Substitutions in a nanobody against MopA

The target is the bacterial molybdenum-pterin-binding protein MopA.

Target sequence: MDLQPQQVLRLRIPLEDFIAMGPGKATLLEAILETGSISAAGRRLGMSYRKAWQLVDQMNHCFTSPVVTAMTGGVGGGGARVTELGLEALRQYRALETRAWEAIQPGLGAFSRLLQQP

Starting nanobody, numbered sequentially along the chain: QVQLQESGGGLVQPGGSLRLSCAASGRISSSYEMSWFRQAPGKEREFVAVALRSFGSTFYADSVQGRFTVSRDDAKNTVYLQMNSLKPEDTAVYYCAISRLTDDGEEILYWGQGTQVTVSS

Modelled complex:
Amino acid sequence: MDLQPQQVLRLRIPLEDFIAMGPGKATLLEAILETGSISAAGRRLGMSYRKAWQLVDQMNHCFTSPVVTAMTGGVGGGGARVTELGLEALRQYRALETRAWEAIQPGLGAFSRLLQQP
Amino acid sequence: QVQLQESGGGLVQPGGSLRLSCAASGRISSSYEMSWFRQAPGKEREFVAVALRSFGSTFYADSVQGRFTVSRDDAKNTVYLQMNSLKPEDTAVYYCAISRLTDDGEEILYWGQGTQVTVSS
Repeated sequence: MDLQPQQVLRLRIPLEDFIAMGPGKATLLEAILETGSISAAGRRLGMSYRKAWQLVDQMNHCFTSPVVTAMTGGVGGGGARVTELGLEALRQYRALETRAWEAIQPGLGAFSRLLQQP
Repeated sequence: QVQLQESGGGLVQPGGSLRLSCAASGRISSSYEMSWFRQAPGKEREFVAVALRSFGSTFYADSVQGRFTVSRDDAKNTVYLQMNSLKPEDTAVYYCAISRLTDDGEEILYWGQGTQVTVSS
């Protein structure tokens, strides 16, 4: 079975009424790493700048320090950087996702036998 | 249950100003945001502005950037929209909304009843 974790698992780490980390936020952090910009990351992921920025704000609220900061040079700024904490959060999240996937993968075959066949 | 009440709409000349208020009854989760939308005659409802609860950051639709200012008073569960340099194109029913943005997308949980803003010469 060639399923990927993201096709099956929606692992979410809650904090109070927020989702501190989840598949969408992890992917957004990766896109910010790759593009250096919240705006560009949002465009790559098909979300508006406002929504991408709100997700970043939520994460920065949930963690002990910001996971994304502005890259400011004063002049024309607007870039963004994933912080050291943000990178560690992303690493730990992906590790948790992998462990969860490994734990459930053997059972997916049995469950699939209950499903309607094409 | 949360109820939203907008106020402050009215008739104003081009170039004029209005200040809208929206008060929410009941407790609002810290993960929810209060925002402004509007619907012009014959058009779909569109986003106008939001003041993010936890960080003080603000966002505006391009059409109102630089003319409108959104703010909030968390102690009163109230959001405000100061509208300056009003244009006939700003004529619409203005709605307050409470939404939740999660990893899975945005959901509008509650809409206000709306307040009419008319800009005409």

Nothing here is measured in a lab: every structure and every effect on binding is a computed prediction.

1. With S29R and F59R, the nanobody's predicted hold on the target loosens sharply. In the starting design, S29 of CDR1 hydrogen-bonds to target D17, and F59 of CDR2 lies against target Y49, R50 and W53. The variant cannot be placed reliably. Trading an aromatic ring for a positive charge beside target R50 is a plausible cause, but the two substitutions are not separated. The starting design remains the incumbent, the best so far.

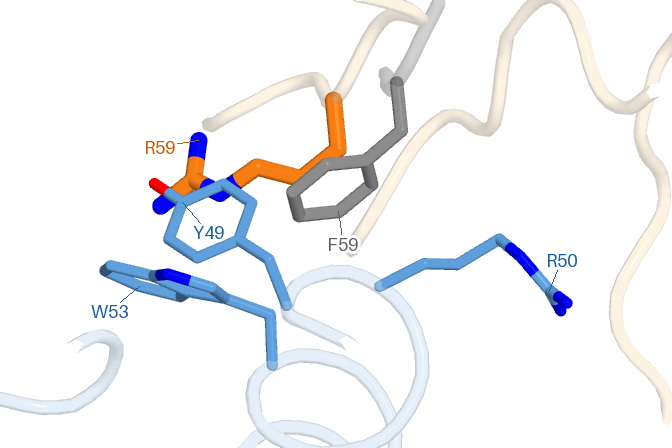
F59R beside target Y49, R50 and W53, with the old side chain gray, the new one orange and target residues blue. In every panel, a dashed line is a polar contact in that particular model; only those that persist from model to model count as bonds in the text.

2. Against the incumbent, E33Q is predicted to make a far better binder. The CDR1 glutamate only grazes target Q54, whereas glutamine hydrogen-bonds to that residue's backbone and side chain and to target D57. The amide probably helps by supplying a donor and removing a negative charge near the aspartate. The pose also shifts: binder S29 and S31 give up their hydrogen bonds to target D17, S31 engages target H61, and binder Y32 meets target F18. E33Q is carried forward.

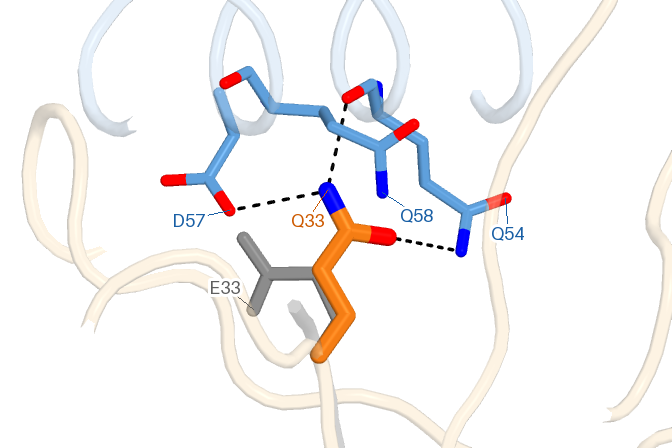
E33Q with target Q54, D57 and Q58, the old binder laid onto the new pose.

3. The nanobody with Q33S, F55M and S99M should bind less avidly than the incumbent. Serine 33 keeps the hydrogen bond to target D57 but loses those to target Q54. In CDR2, methionine 55 covers target I38, W53, T69 and A70 as the ring does, but misses V68. A new backbone hydrogen bond from M99 in CDR3 to target Q58 apparently does not compensate, and the set is dropped.

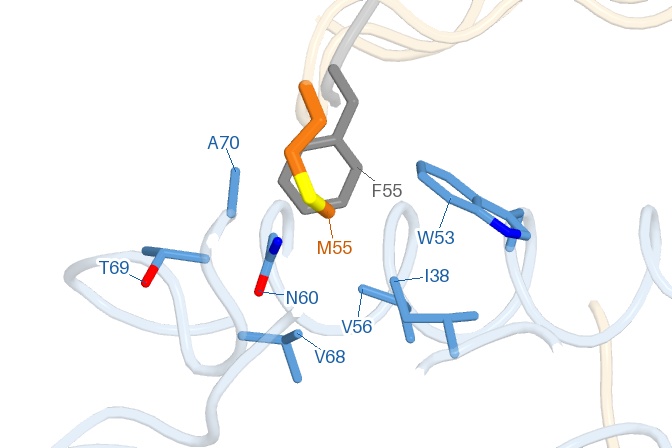
F55M among target I38, W53, V56, N60, V68, T69 and A70.

4. Here Y110N lowers predicted binding and is not kept. The CDR3 tyrosine only brushes target D17, and asparagine makes no lasting contact. Elsewhere in the loop, T102 and D103 lose their packing against target R12 and R10, respectively, so the ring may help position CDR3.

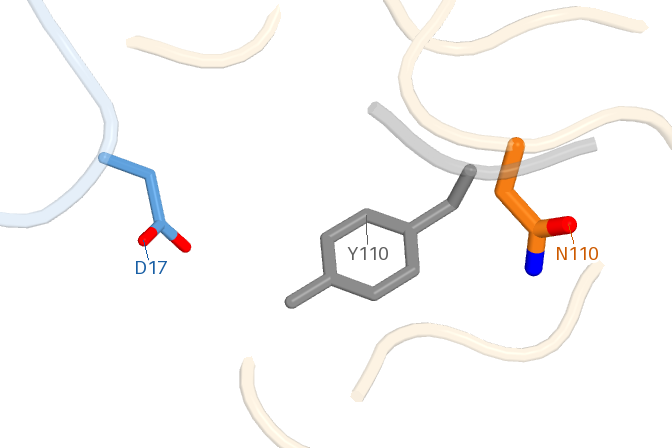
Y110N near target D17.

5. There is reason to expect that Q33A with T102V makes binding much weaker. Alanine cannot form the glutamine's hydrogen bonds to target Q54 and D57. In CDR3, threonine 102 rests against target R12 and I19, while valine makes only glancing contacts, and binder D104 loses its salt bridge to target R12. I suspect position 33, as in trial 3, though neither trial isolates it. The incumbent stands.

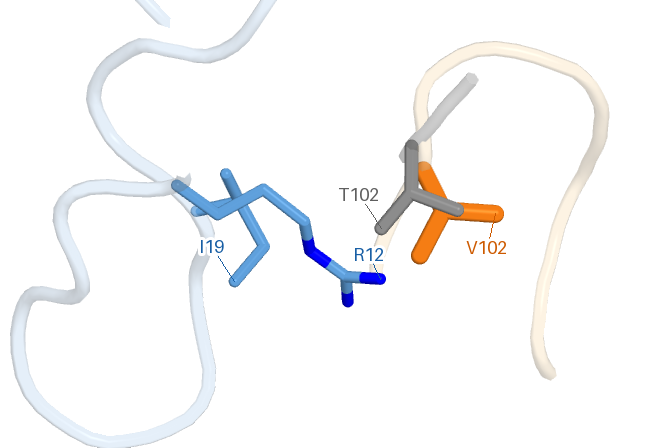
T102V with target R12 and I19.

6. With V50T, the modelled grip on the target loosens, so valine stays. This CDR2 residue sits at the fringe of target R50 and Q54. Threonine skims only R50, and binder T102 comes away from target R12. Such marginal contacts do not really explain the loss.

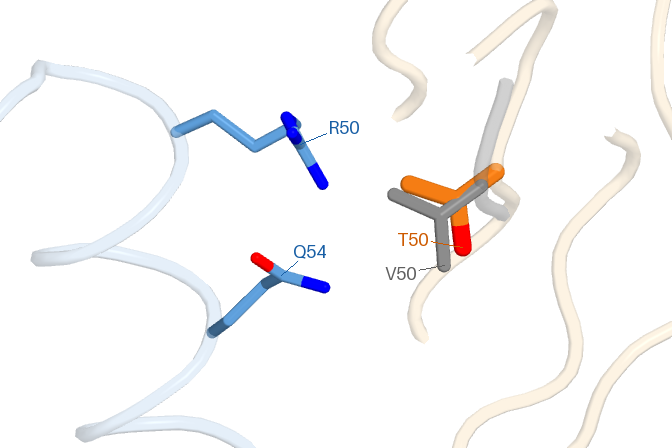
V50T near target R50 and Q54.

7. Compared with the incumbent, S30Y, L52D and F59Y are predicted to leave a far poorer binder. S30 of CDR1 scarcely reaches target H61, but L52 of CDR2 lies across target W53, Q54 and D57, and F59 covers the adjoining patch. No dependable pose emerges for the variant, which is discarded. A carboxylate in place of leucine beside target D57 looks costly, although either tyrosine could contribute.

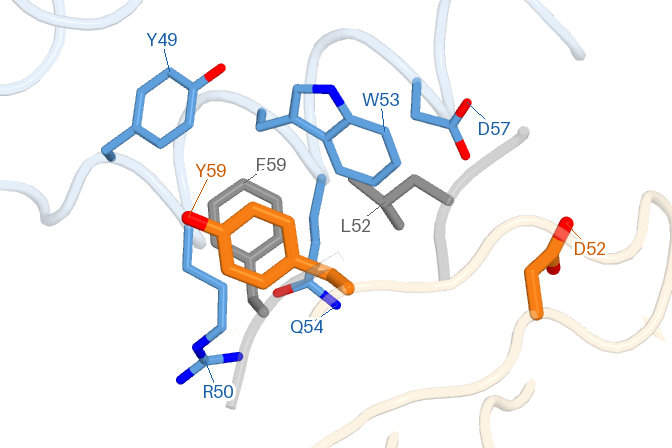
F59Y and L52D with target Y49, R50, W53, Q54 and D57.

8. The nanobody with D103Q should bind about as avidly as the incumbent. The CDR3 aspartate forms a salt bridge with target R10 and a hydrogen bond to the backbone of target G24. Glutamine instead leans on G24, and the binder backbone gains hydrogen bonds to target K51 and Q58. The salt bridge thus seems replaceable, but the substitution is not adopted.

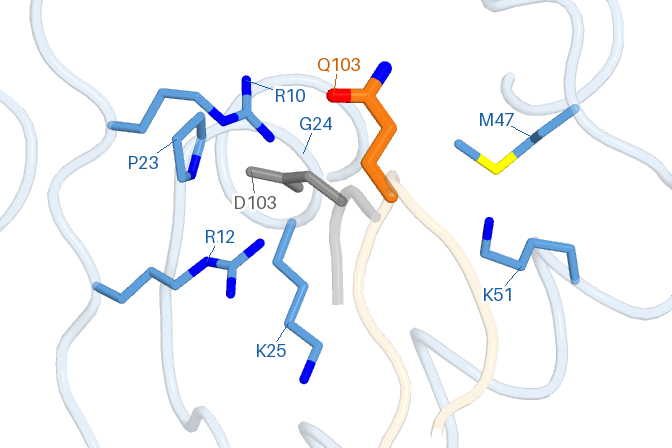
D103Q among target R10, R12, P23, G24, K25, M47 and K51.

9. Here R53Y greatly lowers computed binding. The CDR2 arginine lies against target H61, with its backbone hydrogen-bonded to target D57, whereas tyrosine holds no consistent contact. Hydrogen bonds from binder S54, R100 and L101 to target N60, D17 and Q58, respectively, also disappear, suggesting that both CDR2 and CDR3 are unsettled. Arginine is retained.

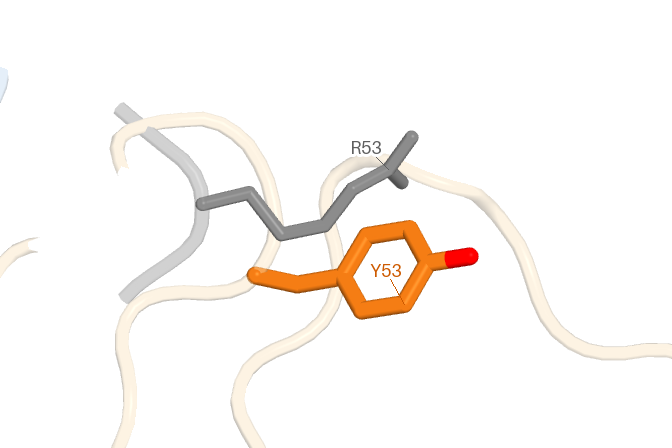
R53Y, the old binder laid onto the new pose, with no target residue near enough to draw.

10. F59P with G105I can be expected to make binding much weaker. Proline removes the ring that covers target Y49, R50 and W53, while isoleucine adds bulk at a CDR3 glycine that just skirts target K51. Either could distort the backbone, but the variant's placement is too uncertain to say. Neither is kept.

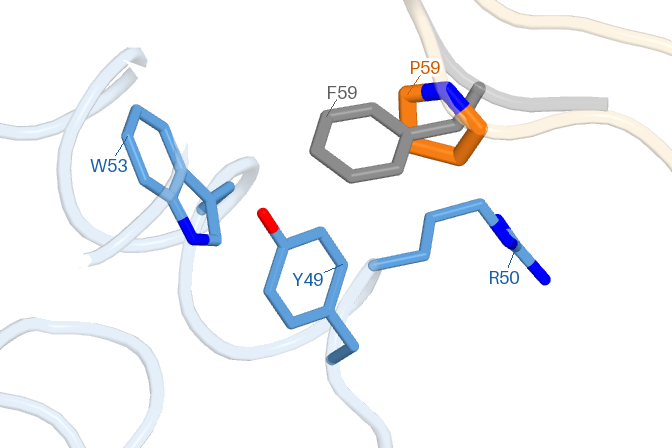
F59P with target Y49, R50 and W53, the variant laid onto the earlier design's pose.

11. With S31A and L101M, the predicted hold tightens. Alanine 31 still sits against target F18 and H61, although the serine's hydrogen bond is gone. Methionine 101 in CDR3 preserves the backbone hydrogen bonds to target K25 and Q58, and extends the packing from target Q54 and L55 to K51 and Q58. Binder E106 also gains a hydrogen bond to target Q54. A flexible, unbranched side chain may follow this helix better, though the credit belongs to the pair. This becomes the incumbent.

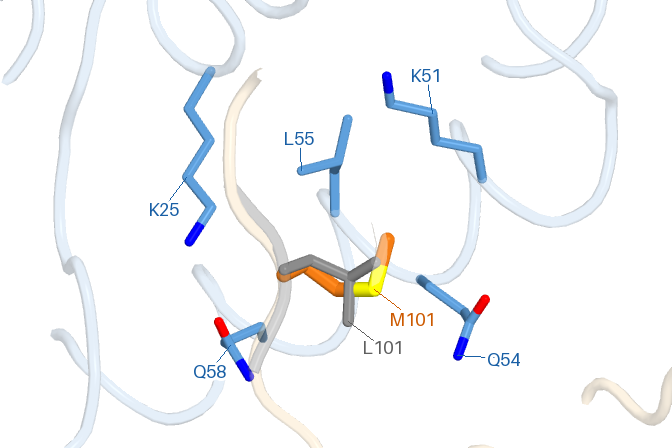
L101M with target K25, K51, Q54, L55 and Q58.

12. Against the new incumbent, S30N is predicted to leave binding essentially unchanged. Asparagine settles against target H61, which serine hardly reaches, but the extra contact brings no evident benefit. The incumbent stays.

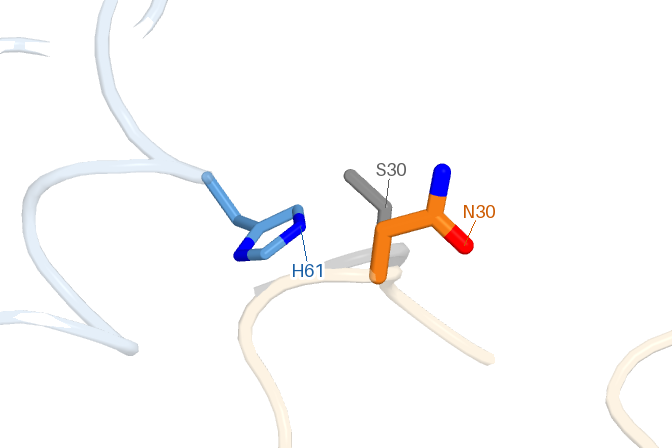
S30N beside target H61.

13. The nanobody with I28T and S30N should bind about as well as the incumbent. Asparagine again meets target H61, and neither isoleucine nor threonine at CDR1 position 28 stays in touch with the target, which probably explains the tolerance there. The pair is not carried forward.

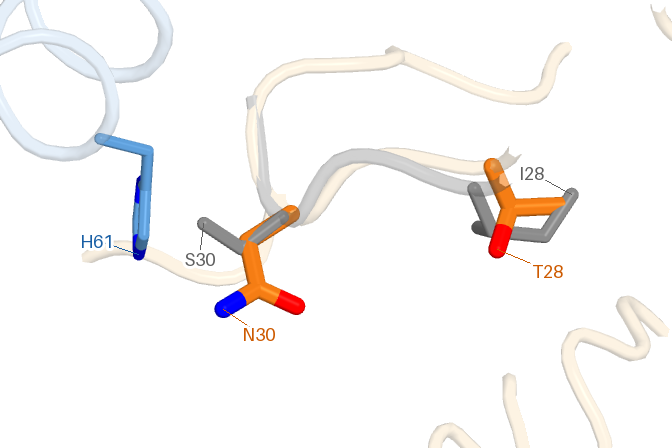
S30N and I28T with target H61.

14. Here S57A with D103E lowers predicted binding. Alanine 57 in CDR2 contacts target W53 just as serine does. Glutamate 103 keeps the salt bridge to target R10 and adds hydrogen bonds to target K25 and K51, yet binder Q33 loses its hold on target Q54. The local gains may come at the expense of a more valuable interaction, and both substitutions are dropped.

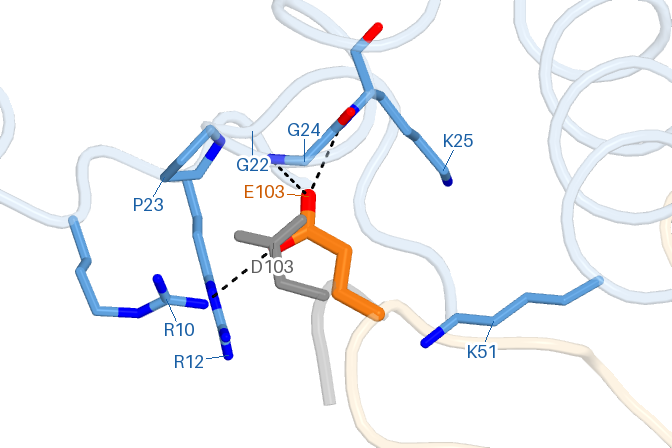
D103E among target R10, R12, G22, P23, G24, K25 and K51.

15. There is reason to expect that S30N, D103M and L109A together make binding stronger. Methionine 103 gives up the salt bridge to target R10 and nestles against target G24, M47 and L55, with its backbone hydrogen-bonded to target K51. Asparagine 30 meets target H61, and shortening CDR3 residue 109 removes a faint contact with target D17, against which binder Y32 now packs. Binder M101, D104 and E106 lose polar contacts, so hydrophobic burial may outweigh these. S30N alone is neutral, which points toward the other substitutions without separating them. All three enter the incumbent.

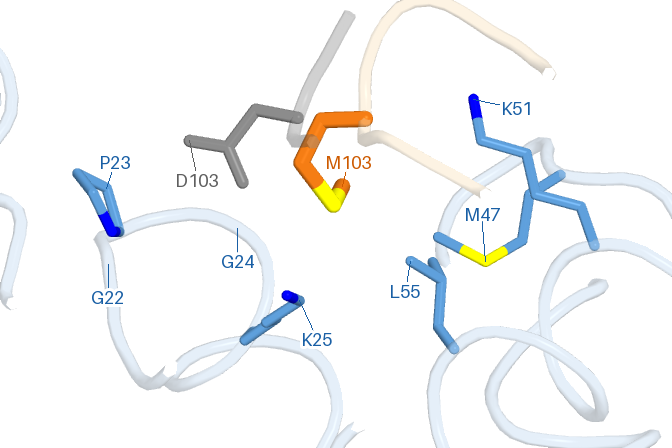
D103M among target G22, P23, G24, K25, M47, K51 and L55.

16. With A31N and M101L, the modelled hold loosens greatly. Asparagine 31 exchanges contact with target H61 for a hydrogen bond to target D17, while binder S29 and Y32 lift off target F18. Leucine 101 touches target R50 and no longer L55. Leucine is accommodated in earlier incumbents, so disturbed CDR1 packing may account for part of the loss. Neither substitution is kept.

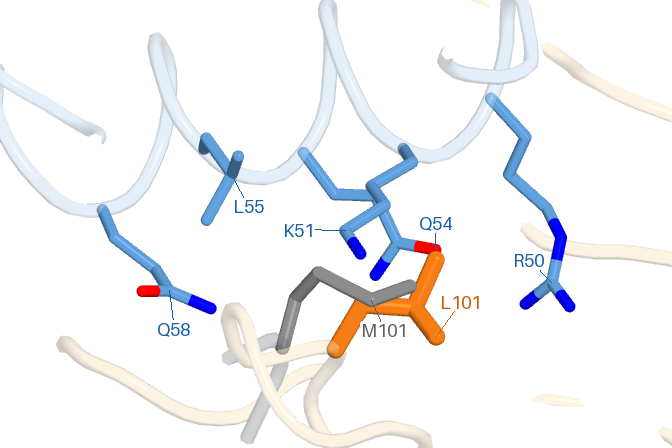
M101L with target R50, K51, Q54, L55 and Q58.

17. Relative to the incumbent, E106R is predicted to give a poorer binder. The CDR3 glutamate forms a salt bridge with target R50, whereas arginine offers a hydrogen bond to target Q54. That is probably a poor exchange, particularly as it brings a positive charge near target R50 and K51. Glutamate stays.

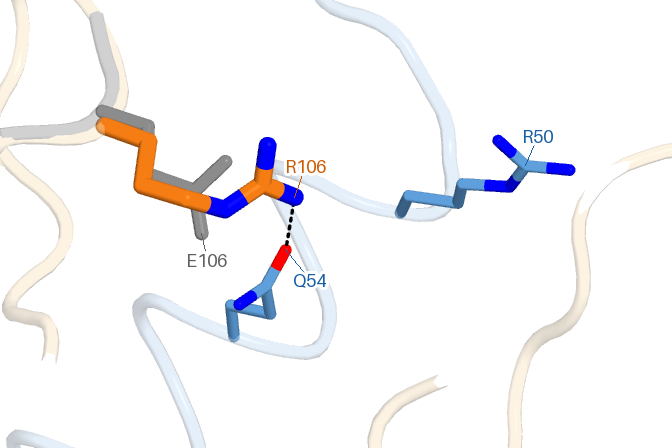
E106R with target R50 and Q54.

The best design overall comes from trial 15 and carries S30N, S31A, E33Q, L101M, D103M and L109A. It is predicted to bind far better than the start, with a confidently modelled interface.

Final sequence: QVQLQESGGGLVQPGGSLRLSCAASGRISNAYQMSWFRQAPGKEREFVAVALRSFGSTFYADSVQGRFTVSRDDAKNTVYLQMNSLKPEDTAVYYCAISRMTMDGEEIAYWGQGTQVTVSS

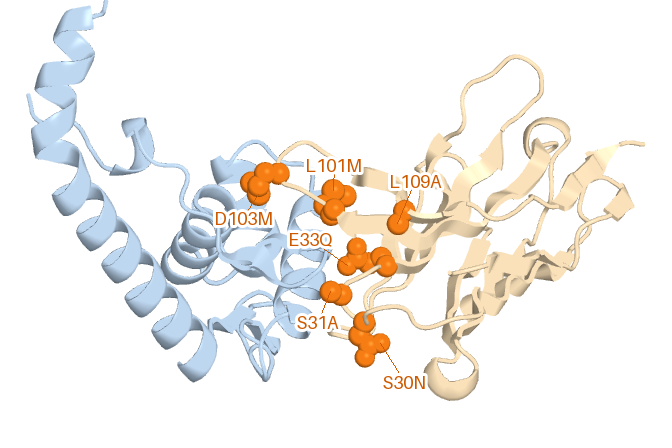
The whole final complex, with the target pale blue, the binder pale orange and side chains that differ from the start as orange spheres.

The predictions favor a binder that covers the target helix from Y49 to H61 with hydrophobic side chains around a well-matched polar contact. The clearest single lesson is binder position 33, where a neutral amide hydrogen-bonds to target Q54 and D57. Designs with glutamate, serine or alanine there fare worse.

In CDR2, the favored arrangement keeps L52 and the rings of F55 and F59 around target W53, although these are changed only in combinations, and R53 against target H61. In CDR3, it has methionines at 101 and 103 against target L55, again on evidence from combined substitutions, and an acid at 106 for target R50. In CDR1, a small residue at 31 appears to suit target F18 and H61.

The predictions argue against tyrosine at binder position 53, a positive charge at 106 and, less certainly, charges at 52 or 59. Binder V50 and Y110 are best left alone despite their slight contact with the target. The salt bridge from position 103 to target R10 appears dispensable, and new hydrogen bonds seem a poor bargain when they cost the CDR1 contacts with target Q54 or F18.